Client: The target is a bulb-type lectin domain-containing protein from Polyangiaceae, possibly a single domain of it.

Its sequence is: MRQTLCFAIAAAGLMSFASIAEAKDRLGPDEVLNKGDSLTSNNGVYSLVCQQDGNLVLYIKGGSRALWASRTDGKAITGCIMQGDGNLVLYAYSGRAVWATGTHGHPGAYLVVQDDGNVVIYSLEGKALWATGTHH

The starting minibinder, 65 residues long, is: EVEAEIEEDDRFRRITLRYGGKTYHALVQKRRPRIVVVFFPDRIVRARAEGPITPEDVLAVVEAQ

Where does it sit?

Consultant: Its strands lie against target Val32, Thr78, Ile81 and Tyr91 and the loop from Tyr93 to Gly95, with acidic Asp30 also in the site. All structures and binding effects here are computed, not measured.

Client: Each step mutates the parent, the best binder so far. In p.Asp42Ser, the original loop aspartate only grazes target Thr78. Does the variant bind more tightly or more loosely?

Consultant: More loosely, by prediction, and it cannot be placed reliably. So faint a contact hardly explains this; the aspartate may support the loop or supply useful charge.

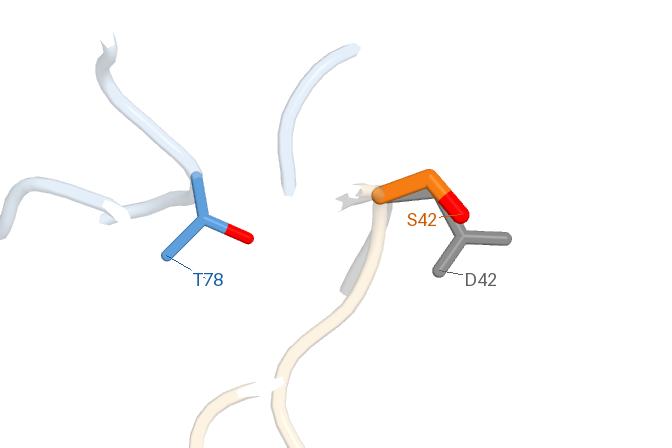
The p.Asp42Ser variant on the parent's pose near target Thr78, with the old side chain gray, the new orange and target residues blue. In every panel, a dashed line is a polar contact in that particular model; the text follows the consensus of the predictions, so the two can differ.

Client: With p.Phe12Leu, the second strand loses a ring that brushes target Gln83. Which binds more tightly, variant or parent?

Consultant: The parent is predicted to. The variant's placement is uncertain, and that light contact offers little explanation.

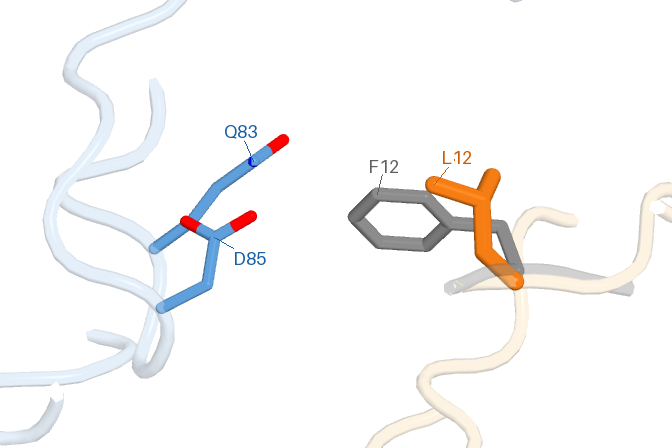
The p.Phe12Leu variant on the parent's pose, with target Gln83 and Asp85.

Client: Binder Phe39, in the fourth strand, rests against target Tyr91, Tyr93 and Gly95. Does p.Phe39Tyr leave binding intact?

Consultant: No, it impairs predicted binding, and no dependable arrangement emerges. Only a hydroxyl is added, so this patch probably lacks the room or a hydrogen-bond partner for it.

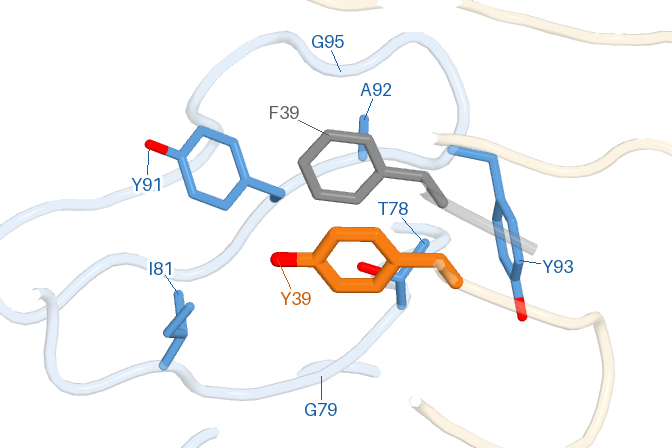
Mutation p.Phe39Tyr among target residues including Ile81, Tyr91, Tyr93 and Gly95.

Client: Take p.Arg11Leu + p.Phe39Leu + p.Phe40Ile + p.Ile44Ser. Binder Arg11 skims target Asp85 and His104, Phe39 meets the tyrosine patch, and Phe40 has a backbone hydrogen bond to target Thr78. Binder Ile44 covers target Val32, Thr78, Gly79 and Ile81, its backbone bonding to Asn34. Is the effect on affinity positive, negative or null?

Consultant: Negative, as modelled, with no trustworthy placement. Shrinking binder residues 39 and 44 plausibly removes hydrophobic packing, though no single mutation can be blamed.

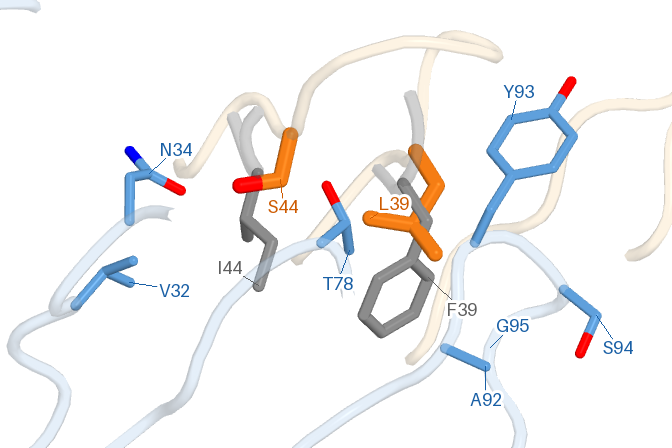
Mutations p.Phe39Leu + p.Ile44Ser on the parent's pose, near target Val32, Asn34, Thr78 and Tyr93.

Client: Binder Ile35 lightly touches target Asp30, and Arg43 bonds through its backbone to target Thr78. Binder Val45 grazes target Leu14, against which Ala47 rests. After p.Ile35Val + p.Arg43Lys + p.Val45Tyr + p.Ala47Thr, does binding go down?

Consultant: No, predicted binding stays level, and the parent is kept. The binder shifts: Val35 meets target Asp30 and Lys43 keeps the backbone bond, while Tyr45 and Thr47 have no lasting contact. New contacts with target Cys80 and Gly84 may compensate.

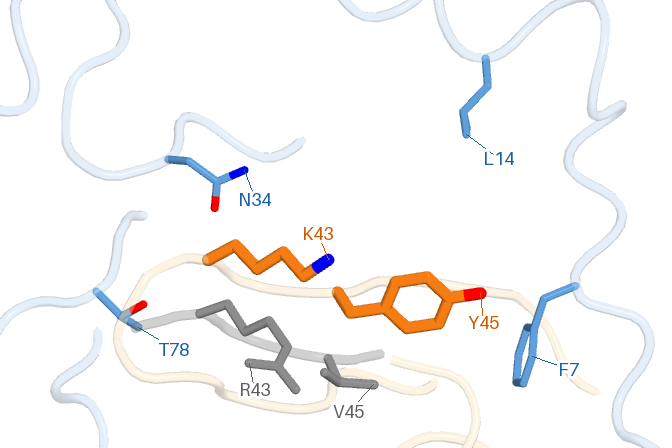
Mutations p.Arg43Lys + p.Val45Tyr, with target Phe7, Leu14, Asn34 and Thr78.

Client: In p.Phe12Trp + p.Arg14Leu + p.Leu27Ala + p.Phe39Trp, the old residues respectively brush target Gln83, hydrogen-bond to the Gly95 backbone, lean on Tyr91 and cover the tyrosine patch. Is binding tighter or looser?

Consultant: Looser, in the prediction, without a reliable bound position. Tryptophan may crowd the patch while the other changes remove neighboring contacts, but the effects cannot be separated.

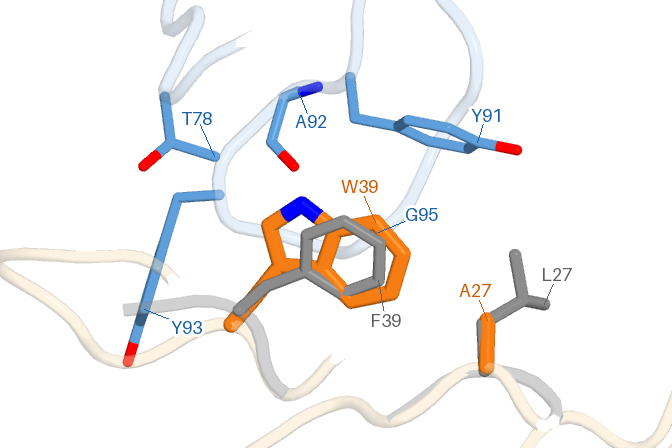
Mutations p.Leu27Ala + p.Phe39Trp on the parent's pose, near target Tyr91, Tyr93 and Gly95.

Client: Binder Arg48, in the fifth strand, has no stable target contact. Compare p.Arg48Glu with the parent: which binds more tightly?

Consultant: The variant, by a large predicted margin, and it becomes the parent. Glu48 has no stable contact either. Elsewhere, binder Gln29 gains hydrogen bonds to target Asp30 and the Asp85 backbone, and binder Arg32 forms a salt bridge with Asp30. The benefit seems indirect, perhaps through altered charge balance.

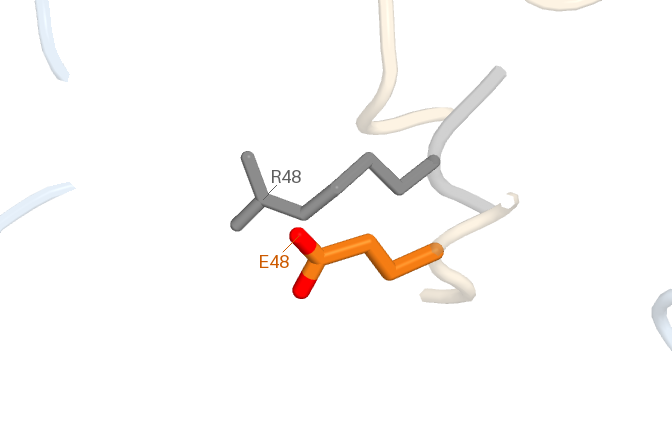
Mutation p.Arg48Glu, with no target residue near enough to draw.

Client: Binder Leu27 leans on target Tyr91, Arg43 bonds to target Thr78, and Glu48 and Ala49 lack regular partners. Does p.Leu27Met + p.Arg43Tyr + p.Glu48Arg + p.Ala49Lys leave binding intact?

Consultant: Yes, predicted binding is essentially untouched, so the parent stays. Met27 and Tyr43 keep the old contacts, with Tyr43 also reaching target Asn34. Arg48 pairs backbones with target Ser16, Lys49 meets target Met15, and binder Asp42 forms a salt bridge with target Lys35. These gains may offset losing Glu48, which appears dispensable in this combination.

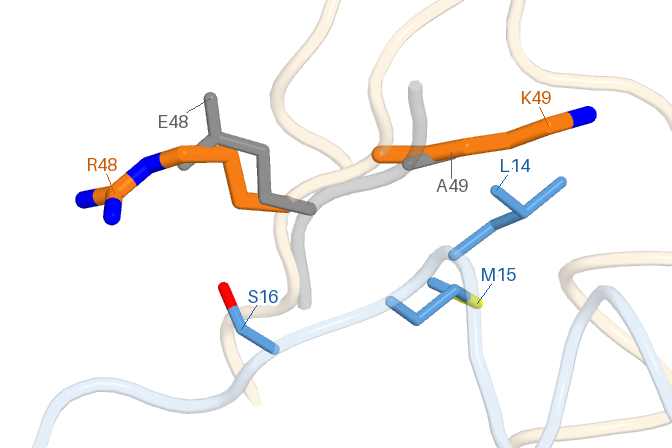
Mutations p.Glu48Arg + p.Ala49Lys, with the parent overlaid on the new pose, beside target Leu14, Met15 and Ser16.

Client: Binder His25, in the third strand, lies against target Ser94 and hydrogen-bonds to its backbone. Is the effect of p.His25Thr positive, negative or null?

Consultant: Strongly negative, as computed. Threonine keeps the bond but loses the packing. The binder shifts, gaining contacts with target Gly84 and Val32 but losing its Arg32 salt bridge and the bond from its Gln29 to target Asp85. The histidine ring probably helps hold the orientation.

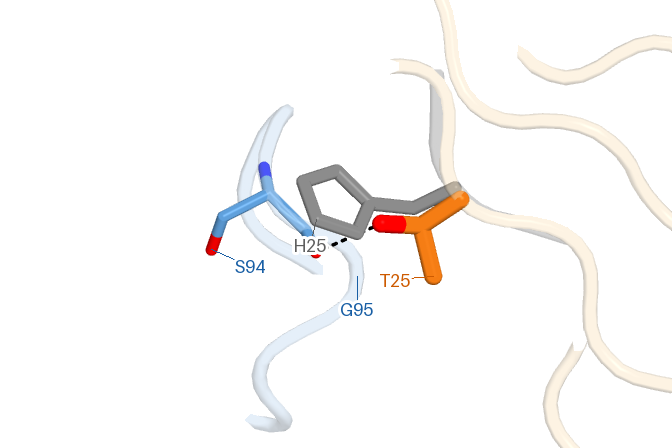
Mutation p.His25Thr, with the parent overlaid on the new pose, beside target Ser94 and Gly95.

Client: Binder Gly51 sits in a loop without a consistent target partner. After p.Gly51Arg, does binding go down?

Consultant: Yes, predicted binding falls sharply. Arg51 lies against target Ala12 and bonds to its backbone, and binder Arg11 gains a salt bridge with target Asp85. However, the binder moves, and its Gln29 and Arg32 lose their links to target Asp30 and Asp85. Glycine may permit a loop shape that arginine disfavors.

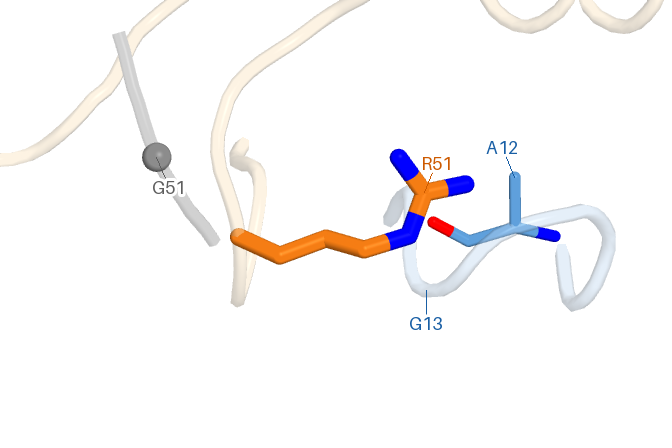
Mutation p.Gly51Arg beside target Ala12 and Gly13.

Client: Binder Ile6, in the first strand, makes no persistent contact. Does p.Ile6Val bind more tightly or more loosely?

Consultant: Neither; it is expected to bind about as well, and is not kept. Val6 pairs backbones with target Met1, an interaction that needs no particular side chain.

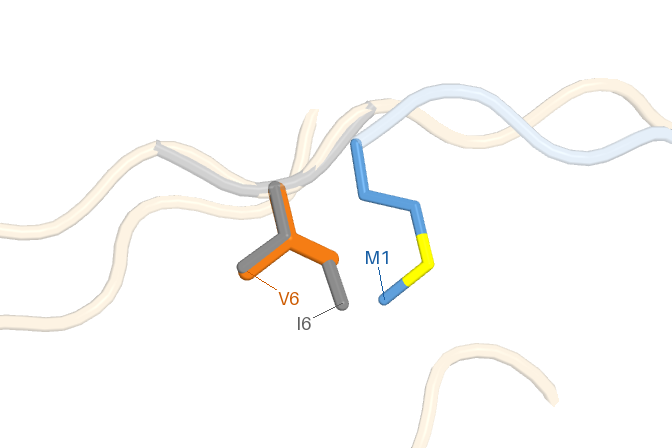
Mutation p.Ile6Val, with the parent overlaid on the new pose, beside target Met1.

Client: Glu63, in the binder's helix, also lacks a firm contact. Which binds more tightly, p.Glu63Arg or the parent?

Consultant: Neither; the predictions look equivalent, and the parent stays. Arg63 merely grazes target Ile9, probably too peripheral a contact for the charge reversal to matter.

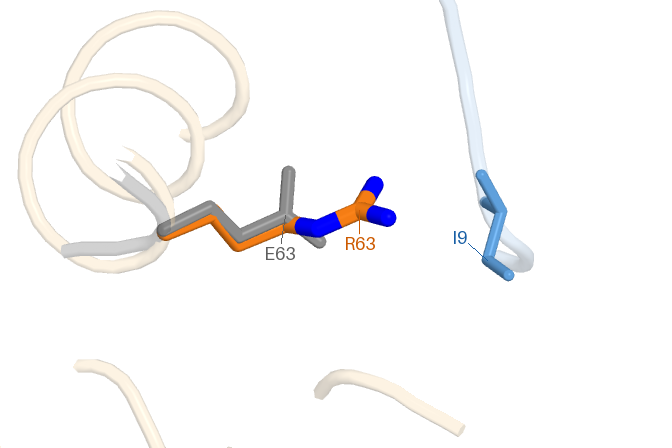
Mutation p.Glu63Arg, with the parent overlaid on the new pose, beside target Ile9.

Client: Binder Glu1 and Val2 have no settled contacts. Its Gln29 hydrogen-bonds to target Asp30 and the Gly84 and Asp85 backbones, and its Val37 touches target Ile81. Does p.Glu1Met + p.Val2Ala + p.Gln29Leu + p.Val37Phe leave binding intact?

Consultant: Yes, and it greatly improves predicted binding, making this the parent. Binder Met1 meets target Ala8, while Ala2 rests on target Phe7 and pairs backbones with it. Leu29 trades hydrogen bonds for packing against target Gln83 and Asp85. Phe37 spans target Asp30, Val32 and Ile81, and binder Phe39 now reaches Ile81 too. Broader nonpolar coverage and strand pairing probably help, but the credit belongs to the set.

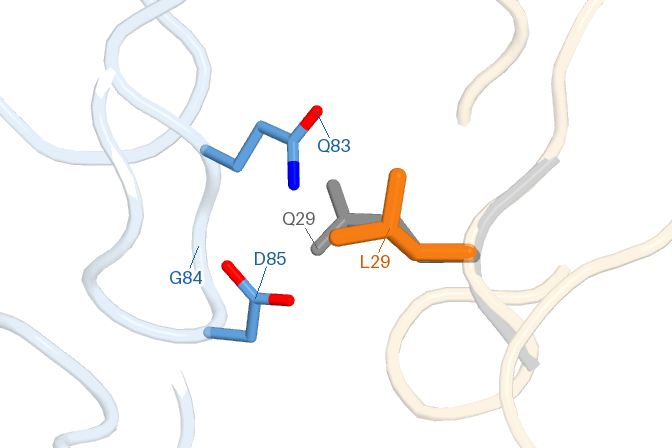
Mutation p.Gln29Leu, with the previous parent overlaid on the new pose, beside target Gln83, Gly84 and Asp85.

Client: Now p.Ala4Val + p.Arg32Asn + p.Phe39Val + p.Glu48Arg. Binder Ala4 pairs backbones with target Leu5 and touches Phe7, and binder Arg32 bridges to target Asp30. Phe39 covers target Ile81 and the tyrosine patch, and Glu48 now pairs backbones with target Ser16. Is the effect positive, negative or null?

Consultant: Negative, by prediction. Val4 disengages, and other first-strand contacts go too. Asn32 offers target Asp30 only a hydrogen bond, Val39 reaches just target Thr78 and Tyr93, and Arg48 pairs with target Met15 instead. Lost strand pairing, charge pairing and aromatic coverage could each contribute.

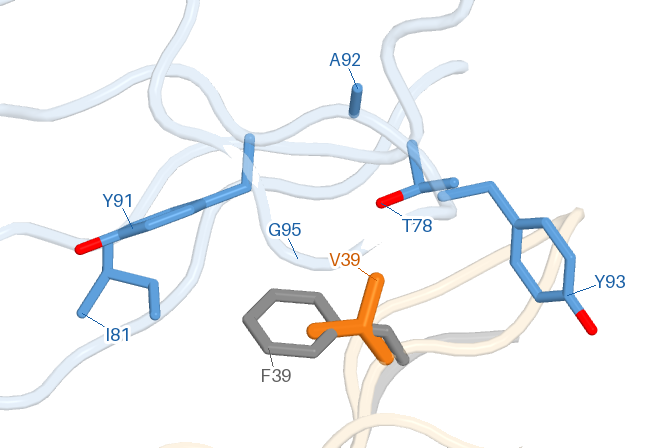
Mutation p.Phe39Val among target residues including Thr78, Ile81, Tyr91 and Tyr93.

Client: Binder Glu7 lies along target Arg2 and forms a salt bridge with it. After p.Glu7Asp, does binding go down?

Consultant: No, computed binding stays level, and the parent is retained. The shorter aspartate loses that contact, binder Met1 leaves target Ala8, and binder Arg14 loses its bond to target Gly95. These interactions apparently contribute little here.

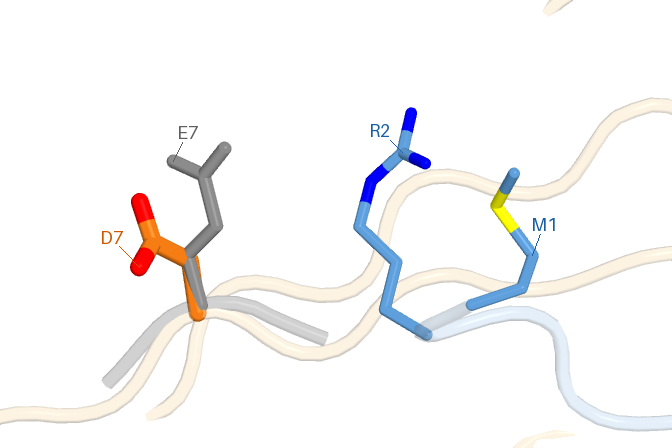
Mutation p.Glu7Asp beside target Met1 and Arg2.

Client: Binder Asp42 only skims target Lys35 and Thr78. Does p.Asp42Glu bind more tightly or more loosely?

Consultant: Neither; it is modelled to bind about as well, and is not adopted. Glu42 skims the same residues, while binder Leu17 and Arg43 gain packing against target Phe7 and Asn34, respectively. Since serine fares worse, albeit in an earlier parent, charge may matter more here than length.

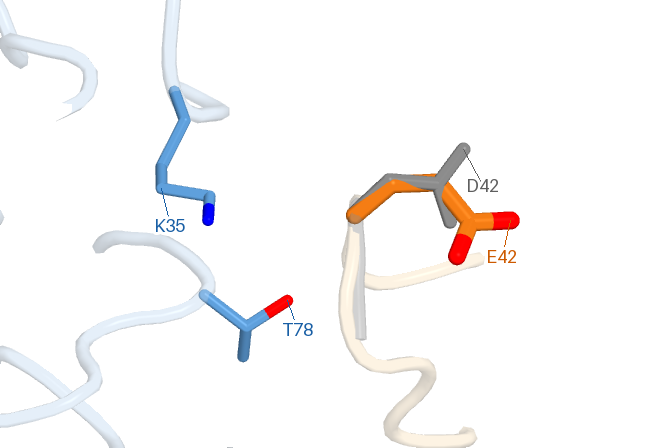
Mutation p.Asp42Glu beside target Lys35 and Thr78.

Client: Which design is best overall?

Consultant: The one carrying p.Glu1Met + p.Val2Ala + p.Gln29Leu + p.Val37Phe + p.Arg48Glu. It is predicted to bind far better than the start, with a confidently modelled interface.

Its sequence is: MAEAEIEEDDRFRRITLRYGGKTYHALVLKRRPRIVFVFFPDRIVRAEAEGPITPEDVLAVVEAQ

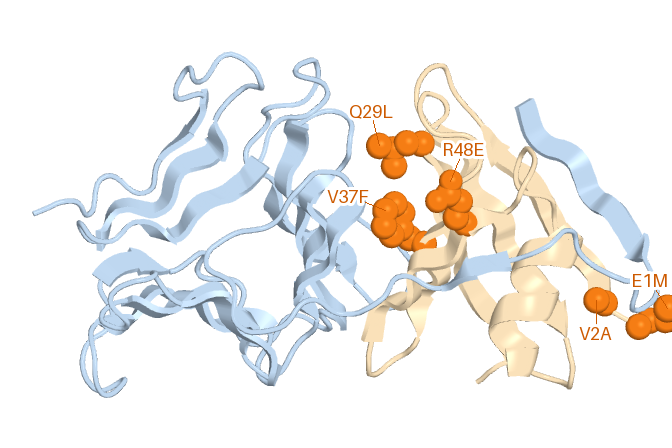
The whole final complex, with the target pale blue, the binder pale orange and side chains that differ from the start as orange spheres.

Client: What does this target want from a binder?

Consultant: The predictions favor a hydrophobic center, with binder Phe37, Phe39 and Ile44 around target Ile81, Leu27 on target Tyr91, and Leu29 against target Gln83 and Asp85. Of these, only Phe39 has support from a single mutation. Around that center they favor binder His25 against target Ser94, a positive Arg32 facing target Asp30, and an acidic residue at binder position 42. Glu48 helps, though its value seems to depend on context.

The best model also pairs the binder's first strand, with small alanines at positions 2 and 4, along target Met1 to Phe7, and its residues 48 to 50 along target Leu14 to Ser16.

The predictions argue against adding a hydroxyl to binder Phe39, trading the ring of Phe12 or His25 for a smaller side chain, or putting arginine at Gly51. They also discourage gaining peripheral contacts at the cost of the salt bridge to target Asp30.